Shaping a nanobody against the phosphatase YidA

The surface covered here is a patch of helices and neighbouring loops on YidA, a phosphatase from Exiguobacterium, where leucine, valine and alanine side chains lie among acidic residues and an arginine. The binder is a nanobody, which has three variable loops, CDR1 to CDR3. Every structure and outcome below is computed, not measured, so the predicted effects on binding may be mistaken.

Target sequence, possibly one domain of the protein: MSRYLIAVDLDGTLLRDDKTISDRNIRALQAAREAGHEVMIATGRPQRHSIMYYEQLGLTTPLINFNGALVHHPKDTSYAVTHRPIPLKTAHDIIEEVSETRAHNIVVEVTDHVYFHKDPQEFYSPYAERALSVTSGDLLKHLQEEPTSLLIHATKEHVDHVRSRLNKVHAEAVLNRQWRMPEHMIEVMSQNTSKALGLRAVSKHLNINRKNIIAFGDEENDLEMLDYVGTGVAMGNAISQLKAVANEVTASNMDDGIAIYLEEKLGIKA

Starting nanobody: DVQLVESGGGLVQPGGSLRLSCAASESIIRGSILAWYRQGPGEQRELVAVIGLDGSTKYADSVKGRFTISRDNAKNMVYLLMSNLRPEDTAVYYCNRITGTPWGQGTQVTVSS

Modelled complex:
Amino acid sequence: MSRYLIAVDLDGTLLRDDKTISDRNIRALQAAREAGHEVMIATGRPQRHSIMYYEQLGLTTPLINFNGALVHHPKDTSYAVTHRPIPLKTAHDIIEEVSETRAHNIVVEVTDHVYFHKDPQEFYSPYAERALSVTSGDLLKHLQEEPTSLLIHATKEHVDHVRSRLNKVHAEAVLNRQWRMPEHMIEVMSQNTSKALGLRAVSKHLNINRKNIIAFGDEENDLEMLDYVGTGVAMGNAISQLKAVANEVTASNMDDGIAIYLEEKLGIKA
Amino acid sequence: DVQLVESGGGLVQPGGSLRLSCAASESIIRGSILAWYRQGPGEQRELVAVIGLDGSTKYADSVKGRFTISRDNAKNMVYLLMSNLRPEDTAVYYCNRITGTPWGQGTQVTVSS
Repeated sequence: MSRYLIAVDLDGTLLRDDKTISDRNIRALQAAREAGHEVMIATGRPQRHSIMYYEQLGLTTPLINFNGALVHHPKDTSYAVTHRPIPLKTAHDIIEEVSETRAHNIVVEVTDHVYFHKDPQEFYSPYAERALSVTSGDLLKHLQEEPTSLLIHATKEHVDHVRSRLNKVHAEAVLNRQWRMPEHMIEVMSQNTSKALGLRAVSKHLNINRKNIIAFGDEENDLEMLDYVGTGVAMGNAISQLKAVANEVTASNMDDGIAIYLEEKLGIKA
Repeated sequence: DVQLVESGGGLVQPGGSLRLSCAASESIIRGSILAWYRQGPGEQRELVAVIGLDGSTKYADSVKGRFTISRDNAKNMVYLLMSNLRPEDTAVYYCNRITGTPWGQGTQVTVSS
């Protein structure tokens, strides 16, 4: 049997809605590793919000954070880190433009260092959890390192204008994605950032051919990854666009879709 | 300035063929999963065919075996070759990135019965 690389997204994929991993999924992924396959996480989350799941699964692979903007190895300091930050000037230009609107806030992440443009209300406290540092105040003053991501919490009135500016003025340097929840949250990251690019780097490092990669996902940030890999598997709860690019569809994140697929495809006995 | 311009539609008899074309900027074509959609009168826009970054293709069941999507990154084009056309294929056809914005004006395909 060929050695596979099994890449899983977190939210809406590996994680149940309560943000836990089911026992069945844990056992199936562990059994896959015991069979000689590699398991890894490819997530939009920062390390600080994903490392607990990495540890829970006992992983020994590189970790893809920030949708591919950060690719690193939590347990192997010899692994060459890839970091694709937004150019500082572009970040400042975007912050300045957005500040002229009445955005609710701007959250900036330099890996696990968090900046808020305005003093955060309780609504934003989850973004700061487990942060290595938190800075609040004028980002044009405080942000002096190239950020991994910007999160713009736009108003309903201005969200389309902000996205239009990002797509027209800043498109050579950044890409953007509007989240489904919370509403009007725009995630900005460096151009040419994707989970697929991160996964290509990891598979090369592990010497696993792209056709032997199985990837699971549910949302728009998984489109490139599921298109890239030999076997893209959309979760049952996935958006219709992802199901359209996937090779197969499995059960939802609430119904152990990862375990069901691996048991059937790879003969894994959990 | 993402702009995708569709062309090649027209009136065709059942069983006939048409080739639709879509022009886009180089940066959009190379960086995107591309798709053809169609929308009949009073209907929602539906996905017809998808082509990935490296040329892999997928099709809606209603058109599988009759339609072929292709891309030419050097010419910044995506195409839909439609064969064995049926009256139910009558629709306005749109190309787009799989994310679906912004939309072009589309190209009308009418299969007379």

Residues are numbered straight along each chain, without an antibody numbering scheme. Swaps are always made in the nanobody, and each variant is compared with the parent sequence, the best design up to that point.

1. Phenylalanine goes in place of Leu53 in CDR2, and glutamate in place of Ile98 in CDR3. Leu53 hydrogen-bonds through its backbone to the target's Asp227, while Ile98 rests against the target's Leu223 and Gln241. The variant is a far poorer predicted binder, with no reliable docked position. A charge beside Leu223 may be costly, but the ring at 53 could equally be responsible.

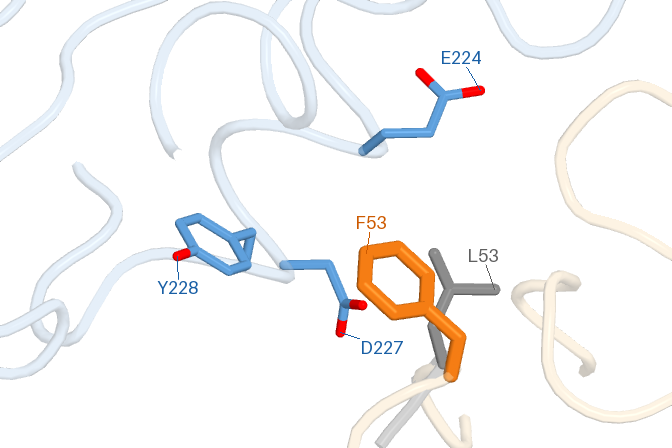
Phenylalanine in place of Leu53, overlaid on the parent's pose near Glu224, Asp227 and Tyr228, with the old side chain gray, the new one orange and target residues blue. Dashes in these pictures mark polar contacts in a single prediction; only those that persist from model to model count as bonds in the text.

2. This variant has glycine in place of Leu53 and threonine in place of Ser56, a CDR2 residue that only grazes the target's Asp227. A far poorer predicted binder results, and its placement is uncertain. Glycine can still make a backbone hydrogen bond, but its flexibility may loosen the loop. The threonine's share is unknown.

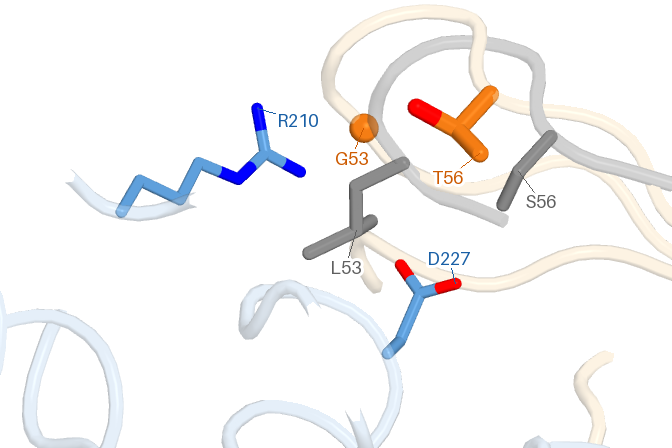
Glycine in place of Leu53 and threonine in place of Ser56, near the target's Arg210 and Asp227.

3. Valine comes in place of Ile33, isoleucine in place of Gly52 and tyrosine in place of Leu53. Ile33, in CDR1, lies against the target's Leu223, Asp227 and Val245, and both Gly52 and Leu53 sit by Asp227. The combination is a far poorer predicted binder and has no dependable pose. Lost packing at 33 and crowding in CDR2 are both plausible.

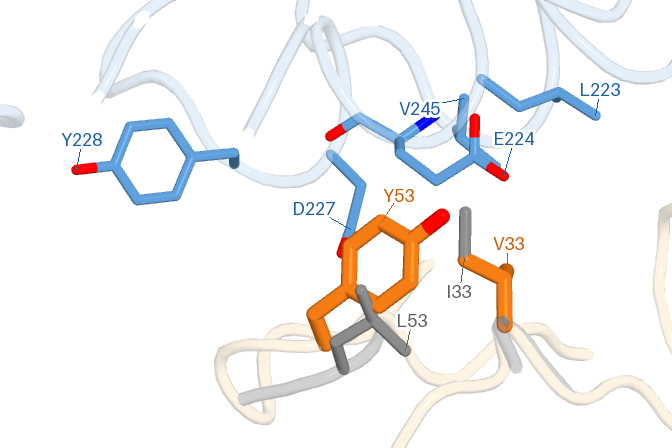
Valine in place of Ile33 and tyrosine in place of Leu53, overlaid on the parent's pose by Leu223, Asp227 and Val245.

4. Next come tyrosine in place of Ile33, glutamine in place of Lys58 and leucine in place of Ile98. Both isoleucines touch the target's Leu223. Lys58, in CDR2, hydrogen-bonds to the backbone of the target's Val245 and leans on that residue and Ala246. These swaps give a far poorer predicted binder that cannot be placed with confidence. Three contacts change at once, so none can be singled out.

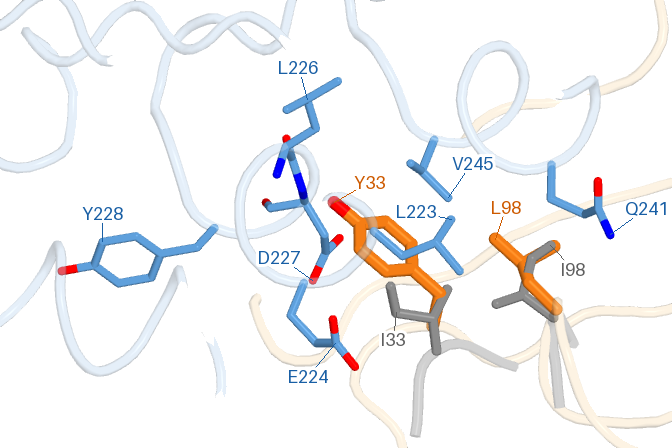
Tyrosine in place of Ile33 and leucine in place of Ile98, overlaid on the parent's pose around Leu223, Gln241 and Val245.

5. Serine stands in place of Asp54, tyrosine in place of Lys58 and asparagine in place of Thr99. Asp54, in CDR2, forms a salt bridge with the target's Arg210 but also lies near the like-charged Asp227. Lys58 holds the Val245 backbone, and Thr99, in CDR3, meets the target's Glu220. This is a far poorer predicted binder, without a trustworthy pose. One possibility is that tyrosine's rigid ring cannot reproduce lysine's hydrogen bond.

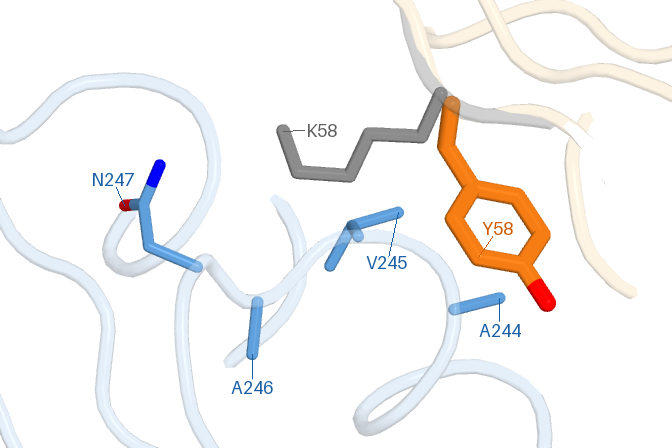
Tyrosine in place of Lys58, overlaid on the parent's pose beside target residues Ala244 to Asn247.

6. The swaps are phenylalanine in place of Val50, arginine in place of Leu53 and leucine in place of Lys58. Val50 brushes the target's Ala244 and Val245, while the other two supply the hydrogen bonds to Asp227 and Val245. The outcome is a far poorer predicted binder with no settled position. Leucine's side chain cannot donate a hydrogen bond, though added bulk at 50 or 53 may matter as much.

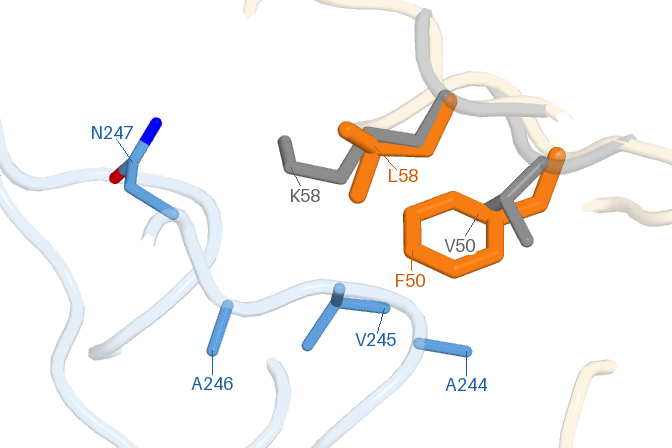
Leucine in place of Lys58 and phenylalanine in place of Val50, overlaid on the parent's pose beside Ala244 to Asn247.

7. Leucine goes in place of Asp54, arginine in place of Lys58 and serine in place of Thr99. The old residues meet the target's Arg210, Val245 and Glu220, respectively. The variant is a better predicted binder and becomes the parent sequence. Leu54 lies against Arg210, and Ser99 still touches Glu220. Arg58 keeps the Val245 hydrogen bond and adds a salt bridge to Asp227. Removing a negative charge near Asp227 may outweigh the lost bridge to Arg210, but the three swaps share the credit.

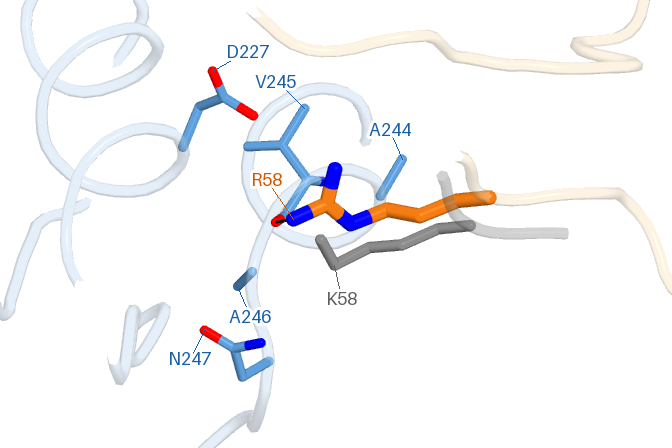
Arginine in place of Lys58, with the target's Asp227 and Ala244 to Asn247.

8. Tyrosine is tried alone in place of Ile33, which in this parent contacts the target's Leu223, Glu224, Asp227 and Val245. That one swap makes a far poorer predicted binder, with no credible pose. The ring is probably too large for so enclosed a position, which could also account for variant 4.

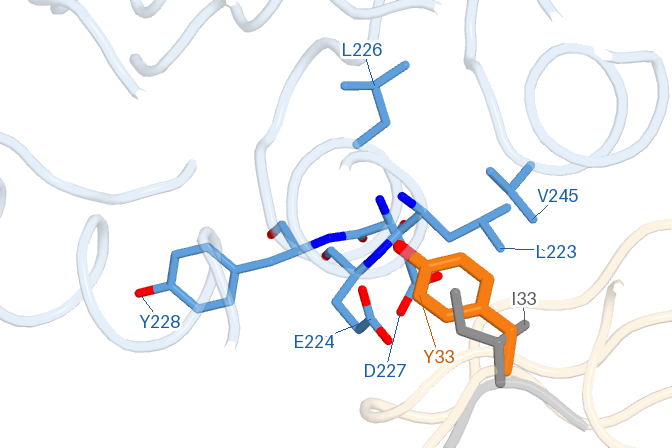
Tyrosine in place of Ile33, overlaid on the parent's pose among Leu223, Glu224, Asp227 and Val245.

9. Isoleucine is put in place of Ser99, which touches only the target's Glu220. The result is a better predicted binder, and it takes over as parent. Ile99 keeps Glu220 and also reaches Leu223 and Gln241. The larger nonpolar side chain likely buries surface that serine leaves uncovered.

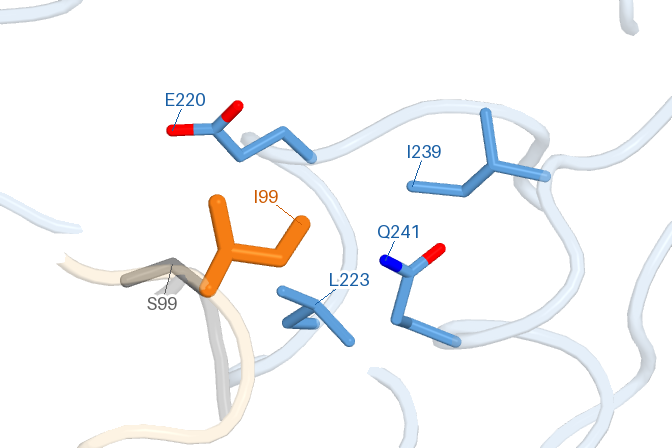
Isoleucine in place of Ser99, with the target's Glu220, Leu223, Ile239 and Gln241.

10. Here threonine is in place of Val50, lysine in place of Leu54 and glycine in place of Ile98. Val50 just reaches the target's Val245, Leu54 rests on Arg210, and Ile98 covers Leu223 and Gln241. A far poorer predicted binder emerges, lacking a reliable pose. Removing the side chain at 98 is a likely cause, though it is not tested separately.

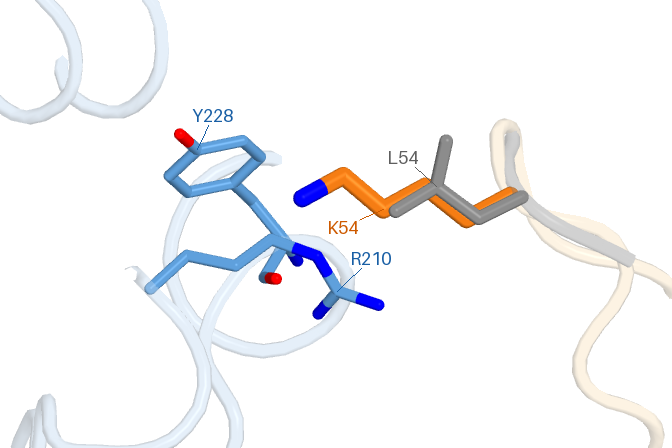
Lysine in place of Leu54, overlaid on the parent's pose near Arg210 and Tyr228.

11. Asparagine appears both in place of Gly52, at the edge of the target's Asp227, and in place of Ile98, over Leu223 and Gln241. The pair makes a far poorer predicted binder whose position is unresolved. An amide may crowd position 52, or be a weak substitute for nonpolar packing at 98.

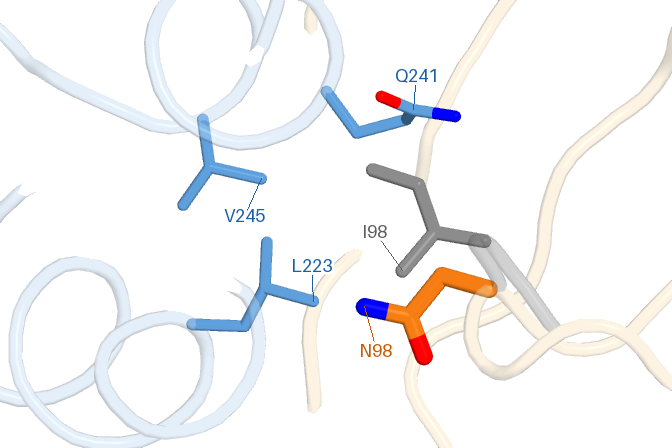
Asparagine in place of Ile98, overlaid on the parent's pose by Leu223, Gln241 and Val245.

12. Lysine returns in place of Arg58, whose one steady contact in this parent is the hydrogen bond to the target's Val245 backbone. The variant is about as good a predicted binder, and the parent keeps arginine. Lys58 only skims Ala244 to Asn247. Either long, basic side chain seems acceptable, which suggests that this hydrogen bond is not essential.

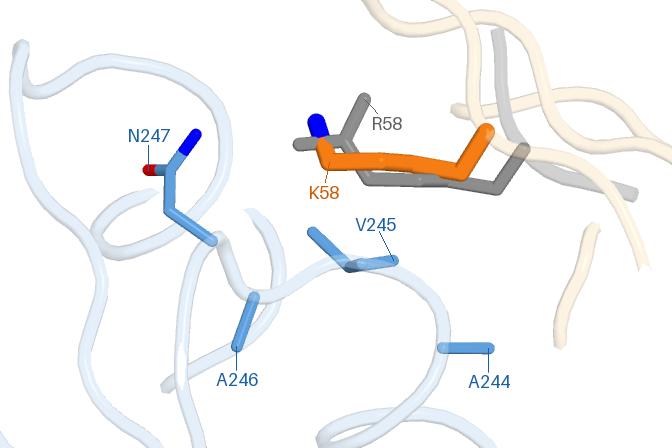
Lysine in place of Arg58, beside target residues Ala244 to Asn247.

13. Valine goes in place of Ile33, and isoleucine in place of both Leu53 and Arg58. Ile33 sits on the target's Leu223 and Asp227, Leu53 bonds to Asp227, and Arg58 bonds to Val245. Together they give a far poorer predicted binder with no convincing pose. The first two swaps look mild, yet could disturb the fit around Asp227, and the third removes a positive charge near an acidic surface.

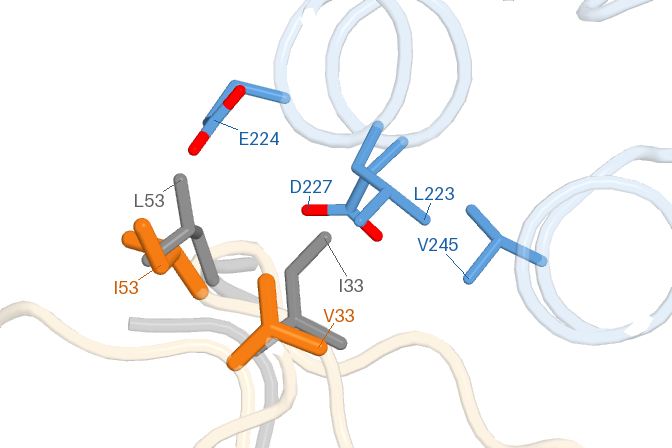
Valine in place of Ile33 and isoleucine in place of Leu53, overlaid on the parent's pose near Leu223, Asp227 and Val245.

14. The only swap is valine in place of Gly52, which scarcely contacts the target's Asp227. It yields a far poorer predicted binder that cannot be docked reliably. There may be no room for a side chain, or the loop may need a backbone shape that glycine adopts easily. Either would also fit variants 3 and 11.

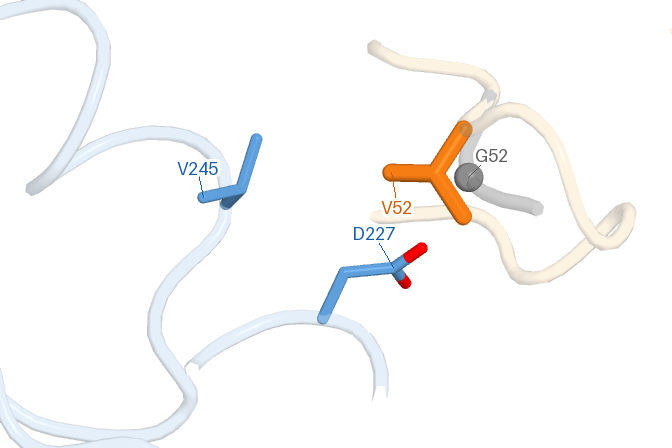
Valine in place of Gly52, near the target's Asp227 and Val245.

15. Asparagine comes in place of Ser32, a CDR1 residue with no lasting target contact, and arginine in place of Leu54, which lies on the target's Arg210. This variant is a better predicted binder and becomes the parent. Asn32 makes no steady contact either, and Arg54 rests against Arg210 despite their like charges. Arginines can stack their flat ends, but the contacts do not clearly explain the gain or show which swap provides it.

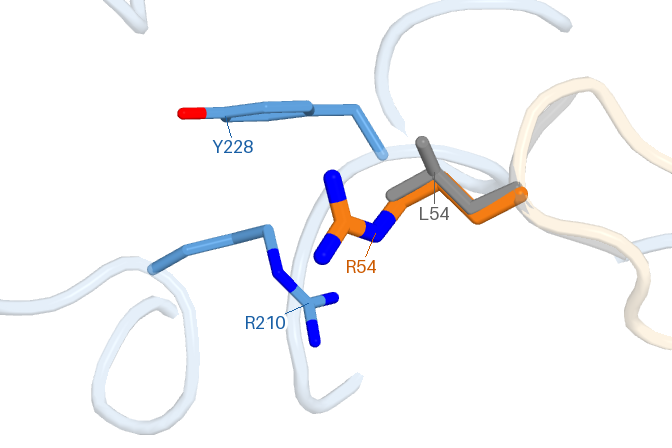
Arginine in place of Leu54, with the target's Arg210 and Tyr228.

Variant 15 is the best design overall, a far better predicted binder than the start, with a confidently modelled interface. It carries forward Asn32, Arg54, Arg58 and Ile99.

Final nanobody: DVQLVESGGGLVQPGGSLRLSCAASESIIRGNILAWYRQGPGEQRELVAVIGLRGSTRYADSVKGRFTISRDNAKNMVYLLMSNLRPEDTAVYYCNRIIGTPWGQGTQVTVSS

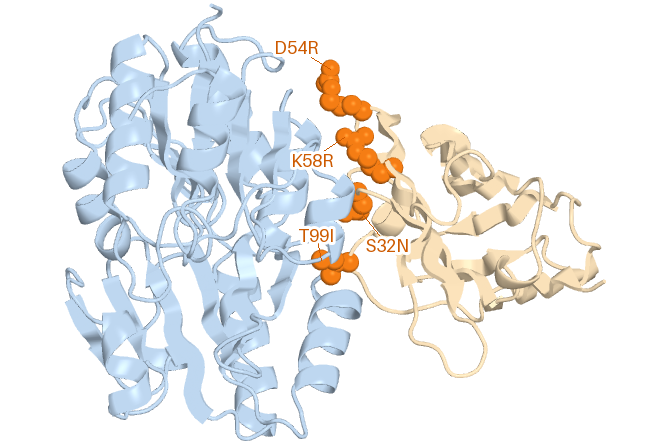
The final complex, with the target pale blue, the nanobody pale orange and side chains that differ from the start as orange spheres.

On this target, the predictions favor aliphatic cover for Leu223, supplied by the nanobody's Ile33, Ile98 and Ile99, with the last two also reaching Gln241. They favor keeping Gly52 and Leu53 beside the target's Asp227, which takes hydrogen bonds from the Leu53 backbone and, in the final model, from Ser56. Position 58 suits arginine or lysine near the target's Ala244 and Val245. At 54, leucine or arginine can rest on the target's Arg210, with no need for a salt bridge.

The clearest things to avoid are tyrosine at 33 and valine at 52, each harmful alone in the models. Every variant that replaces Leu53 or Ile98, or puts an uncharged residue at 58, is also a far poorer predicted binder, although those swaps always come with others and their individual costs remain uncertain.